The starting design was a 125-residue nanobody (VHH), modelled against a YCII-related domain-containing protein from Bacteroidota, where it lay across a helical surface and a neighbouring strand. No experiments lie behind this account, and the structures and binding effects alike were computational predictions.

Target sequence: MTQYLVTGTDFTTEGALDHRMAIRPQHIDMMKNLKESGNFLLGGAFLDEQGIMRGSSLVLQFETESDLQKWMSEEPYILNKVWETVDVKQYKIAQI

Starting nanobody: EVQLVESGGRLVRTGGSLRLSCAASGYTSDNAIVGWFRQAPGKEREVVAAILWKNGNTWYADSVKGRFTISRDNAKNTVYLQMNSLKPEDTAVYYCARIDFGKSGSSWTQRGFYWGQGTQVTVSS

Here is the predicted structure of the unmutated complex.
């Protein structure tokens, strides 16, 4: 499988955290489904200096680029504008 | 700049069918996700269906699976939502949305997120 680093950055506007938290159950369900199929390796939230979630970092893997694009088309944080911007880079986890 | 225009919303009876259209104009990316969203009175906007423009892969919310079909027409730069077996709870303003991505080497970057003005669907008993 090919690994990808996904970086999602939340909006900085008022209500961004509340919106993230409202959609988060759907996002977590998506991540659980990806984990069951072997497509989820690691994920977490970026925190600001007050410990508030402001974005996400995910390491995912897929057999094909088409499978990656399918996930992108289904991801609740993309579809519901929790993330203001999304960046996806091909990635390789270091073996240590 | 992308503009999206929805059409086809109207009043239908329970069990009826309706087809919505979303026409895009302006410069659009082949690396796009096009979706239908809906907002019922007093509720938050929710995603209903999405299609990956390049290869036609689709996704559906559980509440509409088996009843709604999203499709595309590349020549018309248009996305459709076929809605069958309509229920009163499908009553909402339906919005088309398009999420454009750029690809640079092996990177994907969101370049834009565009909405239409919405079209009203009302399902009566």
């Amino acid at each position: 499988m090919t690994q990808y680093l996904v970086t999602g950055t939340d909006f900085t506007t008022e209500g961004a955290l509340d919106h993230r938290m409202a959609i988060r159950p759907q996002h977590i369900d998506m991540m659980k489904n990806l984990k069951e199929s072997g497509n989820f390796l690691l994920g977490g939230a970026f925190l600001d200096e007050q410990g508030i979630m402001r974005g996400s970092s995910l390491v995912l893997q897929f057999e094909t680029e088409s499978d990656l694009q399918k996930w992108m088309s289904e991801e609740p944080y993309i579809l519901n504008k929790v993330w203001e911007t999304v960046d996806v880079k091909q990635y390789k986890i270091a073996q240590i | 700049e992308v503009q999206l225009v929805e059409s086809g919303g109207r009043l239908v009876r329970t069990g009826g069918s309706l087809r919505l259209s979303c026409a895009a104009s302006g410069y659009t990316s082949d690396n796009a996700i096009v979706g239908w969203f809906r907002q019922a009175p007093g509720k938050e906007r929710e995603v209903v269906a999405a299609i990956l423009w390049k290869n036609g892969n689709t996704w559906y919310a559980d509440s509409v699976k088996g009843r709604f079909t999203i499709s595309r027409d590349n020549a018309k730069n248009t996305v459709y939502l076929q809605m069958n077996s309509l229920k009163p709870e499908d009553t909402a303003v339906y919005y088309c949305a398009r999420i454009d991505f750029g690809k640079s080497g092996s990177s994907w970057t969101q370049r834009g997120f565009y909405w239409g003005q919405g079209t009203q669907v009302t399902v009566s008993s």

Residues were numbered sequentially along each chain, without an antibody numbering scheme. The nanobody's CDR3 loop ran along the target's strand, with Trp108 and Gln110 making backbone-to-backbone hydrogen bonds to target Val88 and Val86, respectively. In the same loop, Phe101 rested on target Met72 and Lys103 formed a salt bridge with target Glu65. From CDR1, Ile33 met target Met72 and Ser73, while Leu52 and Trp59 of CDR2 lay against target Gln69 and Glu74. The framework's Phe37 and Val47 covered target Leu79. Each candidate was compared with the incumbent, the best design up to that point.

The first candidate, F101I in CDR3, left predicted affinity about the same. Isoleucine lay against target Met72 as the phenylalanine had, so a branched aliphatic side chain could apparently stand in for the ring. Nearby, binder Trp108 lost its packing against target Gln69 and Met72 and picked up target Tyr4. The starting design remained the incumbent.

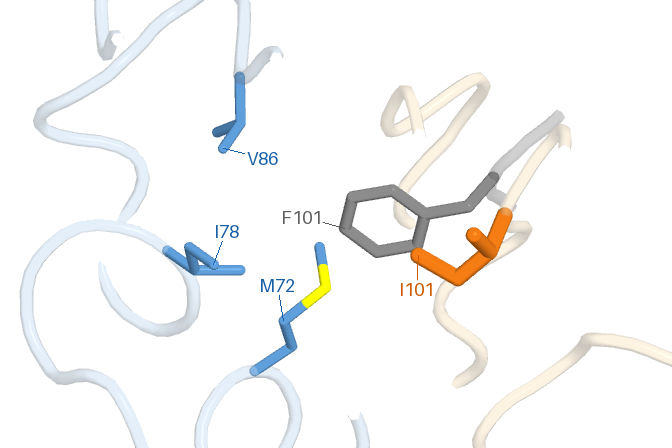
F101I with target Met72, Ile78 and Val86, showing the old side chain in gray, the new one in orange and the target's residues in blue. Dashes in these pictures mark polar contacts in a single prediction; a bond that most other predictions lack is treated as absent in the text.

With K103P, the nanobody was predicted to bind more weakly. The lysine had paired with Glu65 on the target's helix, whereas the proline variant could not be placed with confidence. Proline removes the positive charge and also restricts the backbone, so either effect could have been responsible.

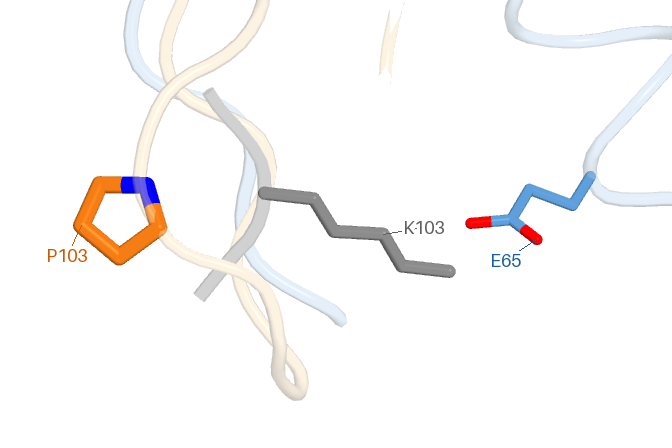
K103P beside target Glu65.

G56D, in CDR2, made no appreciable difference to predicted affinity. Neither glycine nor aspartate kept up a contact with the target, which probably explains why a new charge was tolerated. Binder Leu52 gained contact with target Ser73, and binder Asn57 with target Lys70, but these brought no evident benefit and the mutation was not kept.

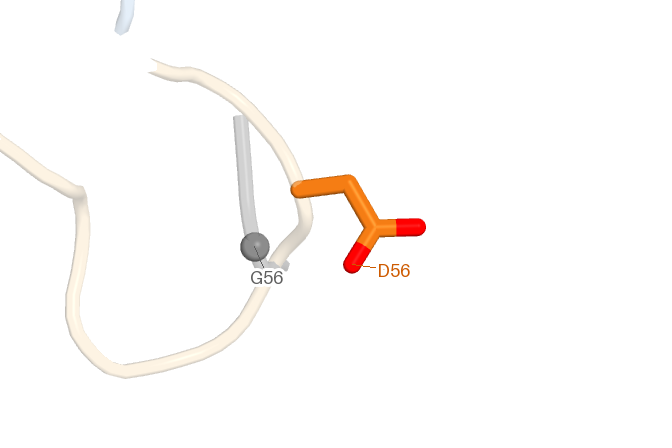
G56D, with no target residue near enough to be drawn.

Predicted affinity decreased with W108N. This CDR3 tryptophan had spanned helix and strand, touching target Glu65, Gln69, Met72 and Val88, and with asparagine no reliable binding arrangement emerged. A small polar amide probably could not replace the broad nonpolar surface of the ring.

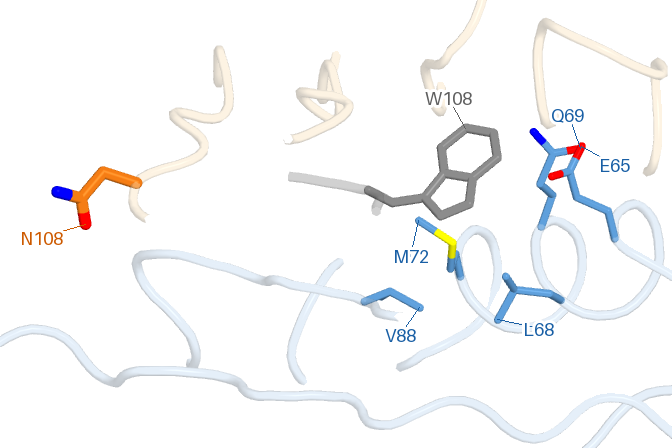
W108N laid onto the earlier design's pose, with target Glu65, Leu68, Gln69, Met72 and Val88.

The candidate carrying I99A was predicted to bind more weakly. Binder Ile99, at the start of CDR3, had only grazed target Ile78, yet the alanine variant's position on the target was uncertain. So slight a contact hardly explains the result. The isoleucine may have supported the shape of the loop from within.

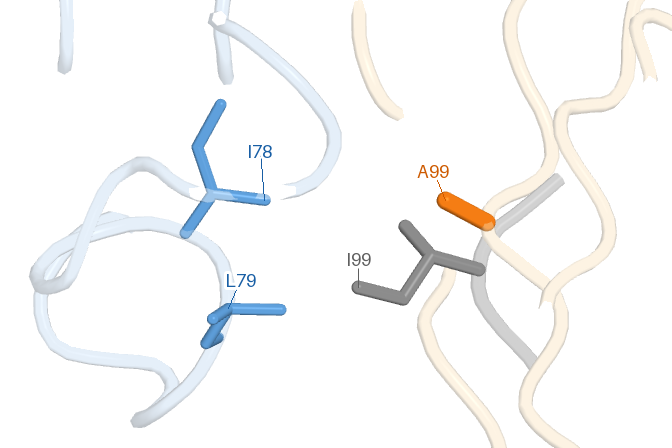
I99A near target Ile78 and Leu79.

K103Y decreased predicted affinity. Tyrosine could not reproduce the salt bridge to target Glu65, and the complex was no longer modelled with confidence. Since tyrosine lacks proline's backbone restriction, the loss of positive charge became the simplest explanation for both results at this position.

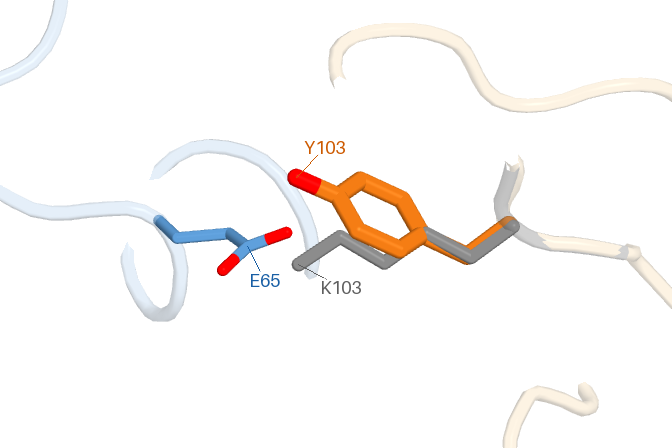
K103Y beside target Glu65.

For T109V, in CDR3, predicted affinity was essentially unchanged. Threonine had made a hydrogen bond to target Asp87, while valine, similar in shape but without the hydroxyl, only brushed target Val86. The bond apparently contributed little, as often happens when water can satisfy the same polar groups.

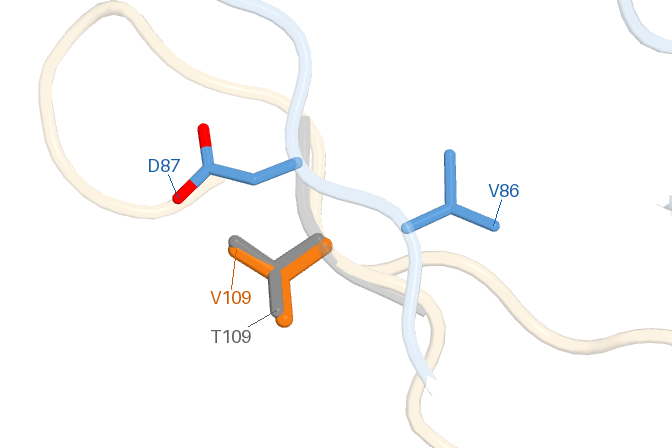
T109V with target Val86 and Asp87.

T109I was predicted to bind about as tightly as the incumbent. Isoleucine also gave up the hydrogen bond, making only glancing contact with target Val86 and Asp87. The position seemed indifferent among these three beta-branched side chains, a class that generally suits an extended backbone. Threonine stayed, and the starting design was still the incumbent.

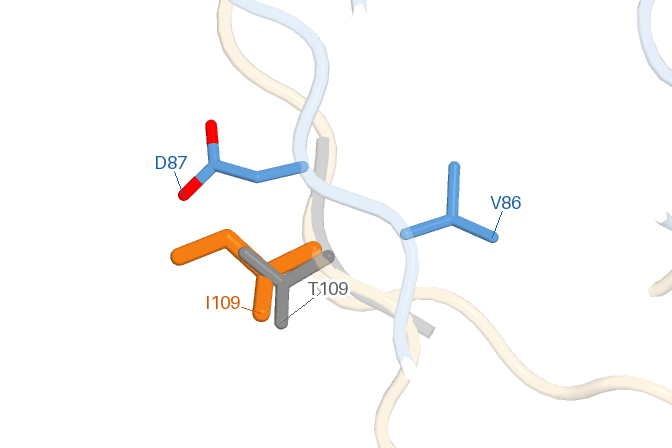
T109I with target Val86 and Asp87.

With W108F, predicted affinity increased, and the candidate became the incumbent. Phenylalanine kept the packing against target Glu65, Gln69 and Met72 and the backbone hydrogen bond to target Val88, but its ring met target Leu68 in place of Val88. Elsewhere, binder Asn31 gained a hydrogen bond to target Gln69. Read alongside W108N, this suggested that the site favored an aromatic ring and that the smaller one fitted the helix better, although the new hydrogen bond may also have helped.

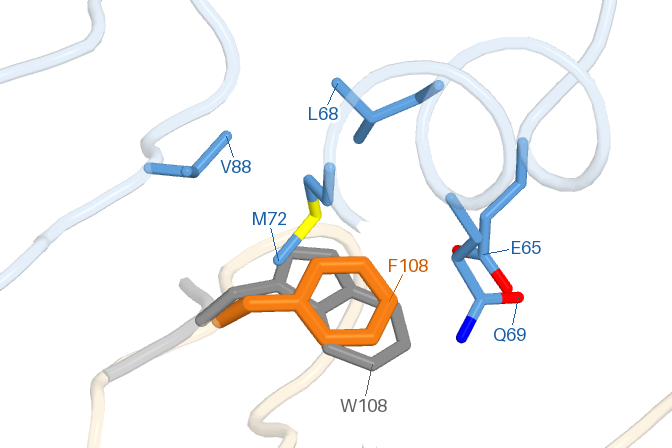
W108F among target Glu65, Leu68, Gln69, Met72 and Val88.

N31D, made in CDR1 of this new incumbent, was predicted to bind far more weakly. Asparagine had been hydrogen-bonded to target Gln69, and the aspartate variant had no dependable placement. Aspartate is nearly the same size, but its side chain cannot donate a hydrogen bond. It also brought a negative charge toward a helix carrying target Glu65 and Glu74, which may have been unfavorable.

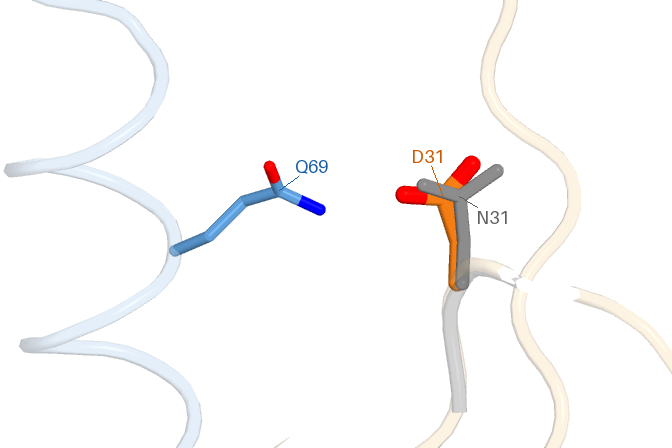
N31D laid onto the earlier design's pose, with target Gln69.

F101L brought a large decrease in predicted affinity. In the incumbent, the phenylalanine lay against target Met72 and Val86, but with leucine the binding mode was unresolved. Isoleucine had been tolerated here, so loss of the ring alone was an incomplete explanation. Leucine's different branching may have mattered, or the ring may have become more important once binder position 108 was smaller. The two mutations were made in different backgrounds, so these possibilities could not be separated.

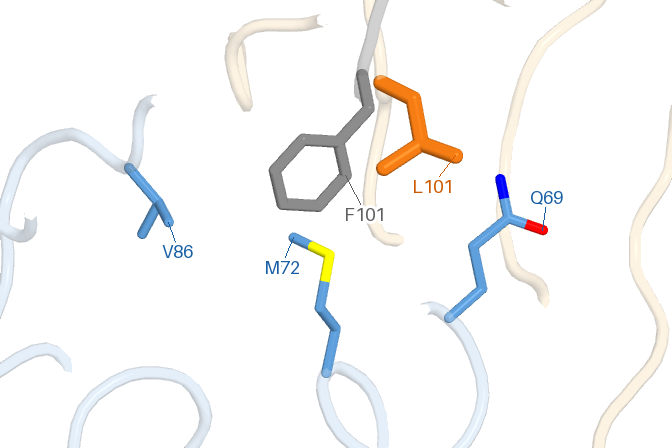
F101L with target Gln69, Met72 and Val86.

Under I33D, predicted affinity decreased sharply. The CDR1 isoleucine had rested against target Met72 and Ser73, and no trustworthy complex was obtained with aspartate. The likely cost was twofold: nonpolar packing was removed, and a carboxylate would have had to shed water beside a methionine that offers it little in return.

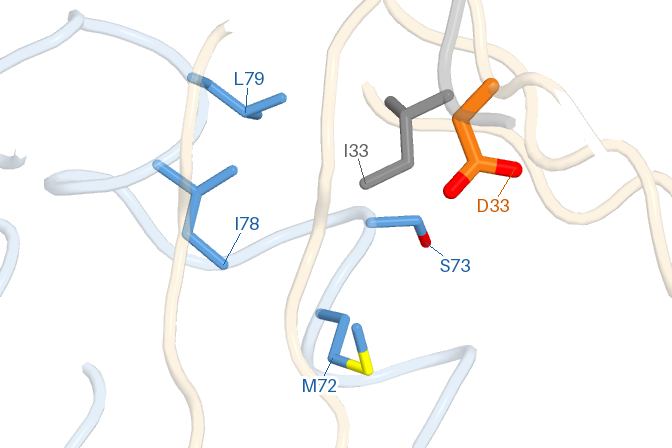
I33D laid onto the earlier design's pose, with target Met72, Ser73, Ile78 and Leu79.

The S107Y candidate was predicted to bind more weakly. Serine, in the stretch of CDR3 beside the target's strand, had touched target Lys89. Tyrosine kept that contact and added both packing and a hydrogen bond with target Asp87. However, binder Val47 lost contact with target Leu79, and binder Trp115 with target Lys81. The bulky ring may have shifted the nanobody, gaining local contacts at the expense of another part of the interface.

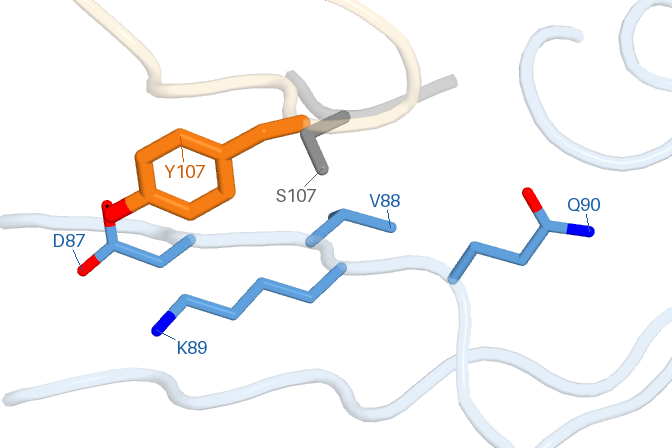
S107Y alongside target Asp87, Val88, Lys89 and Gln90.

The S107N candidate was predicted to bind more tightly. Asparagine preserved the contact with target Lys89 and added a hydrogen bond to the backbone of target Gln90, without the losses seen with tyrosine. It appeared long enough to reach the strand's backbone yet compact enough to leave the rest of the interface undisturbed. The incumbent now carried S107N+W108F.

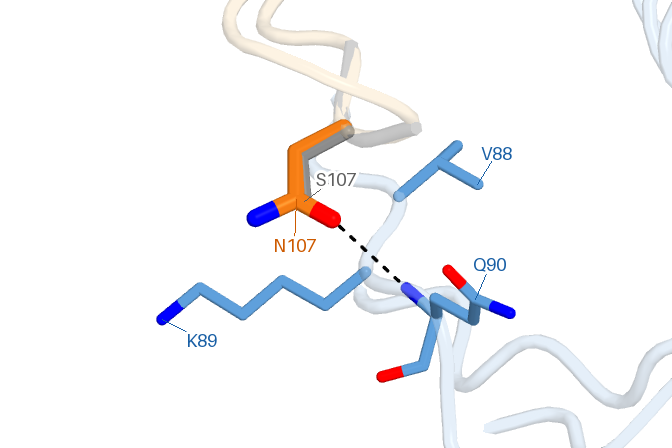
S107N alongside target Val88, Lys89 and Gln90.

F108W, which restored the original tryptophan next to binder Asn107, decreased predicted affinity. The ring regained its packing on target Val88 and lost target Leu68, and the hydrogen bond from binder Asn31 to target Gln69 disappeared. This mirrored the earlier exchange, showing that the modelled preference for phenylalanine held with either serine or asparagine beside it. Phenylalanine was retained.

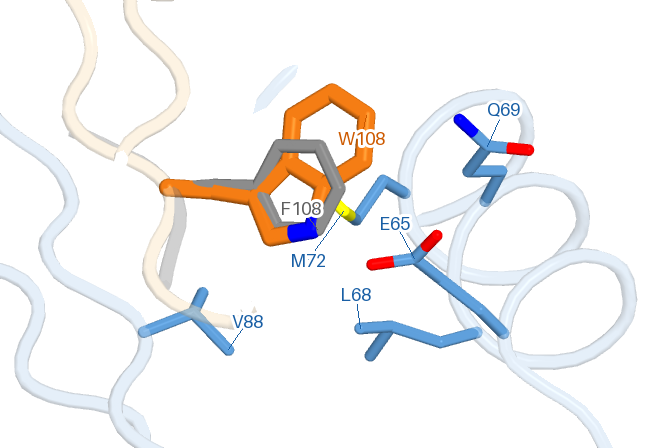
F108W among target Glu65, Leu68, Gln69, Met72 and Val88.

N31T produced a large increase in predicted affinity and was carried forward. Threonine itself only skimmed target Gln69, where asparagine had made a hydrogen bond. Binder Lys54 now bonded to that glutamine instead, and binder Phe108 added packing against target Val88, while binder Gln110 lost its hydrogen bond to the backbone of target Glu84. The benefit therefore looked indirect, perhaps reflecting a better seating of the neighbouring loops. It also put N31D in a new light: since the asparagine's hydrogen bond was dispensable, aspartate's charge was the likelier problem.

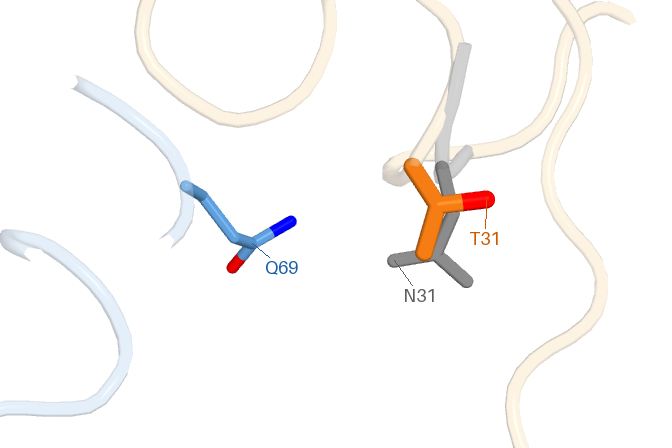
N31T beside target Gln69.

When K103Y was made again, now on the incumbent carrying N31T+S107N+W108F, predicted affinity decreased greatly. The salt bridge to target Glu65 was removed, and once more the variant could not be confidently positioned. The gains elsewhere had evidently not made the lysine expendable, and it stayed.

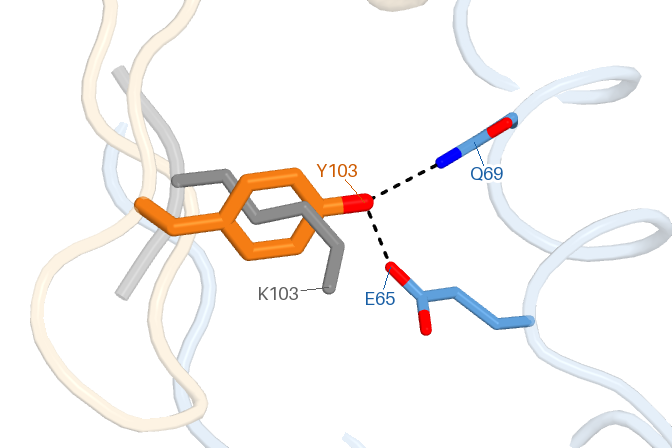
K103Y with target Glu65 and Gln69.

The best design overall was thus N31T+S107N+W108F. It was predicted to bind far more tightly than the starting nanobody, and its interface was modelled with confidence.

Final nanobody: EVQLVESGGRLVRTGGSLRLSCAASGYTSDTAIVGWFRQAPGKEREVVAAILWKNGNTWYADSVKGRFTISRDNAKNTVYLQMNSLKPEDTAVYYCARIDFGKSGSNFTQRGFYWGQGTQVTVSS

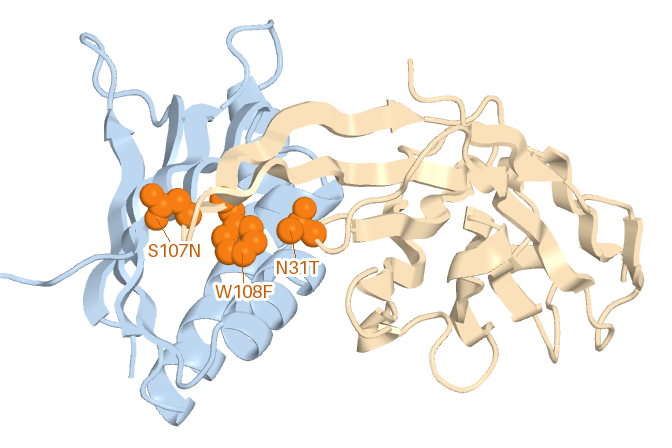
The whole final complex, with the target in pale blue, the binder in pale orange and the side chains of N31T+S107N+W108F as orange spheres.

Taken together, the predictions favored a binder whose CDR3 gripped the target's strand and helix at once. On the strand, that meant backbone hydrogen bonds from binder positions 108 and 110 to target Val88 and Val86, helped by a compact amide at binder position 107 that reached the backbone of target Gln90. On the helix, it meant a positively charged lysine at binder position 103 facing target Glu65, and phenylalanine at 108, in preference to tryptophan, against target Leu68, Gln69 and Met72. Binder Ile33 and Phe101 supplied nonpolar packing around target Ser73 and Met72, and binder Ile99 seemed to need its bulk despite scant contact. At binder position 31, a small neutral threonine did best, with binder Lys54 serving target Gln69. The framework contacts with target Leu79 were present in the final model but were never tested by mutation.

Binder positions 56 and 109 tolerated the substitutions tried. The predictions disfavored aspartate at binder positions 31 and 33, proline or tyrosine at 103, alanine at 99, a bulky ring at 107 and a small polar side chain at 108, along with leucine at 101, at least when phenylalanine occupied 108.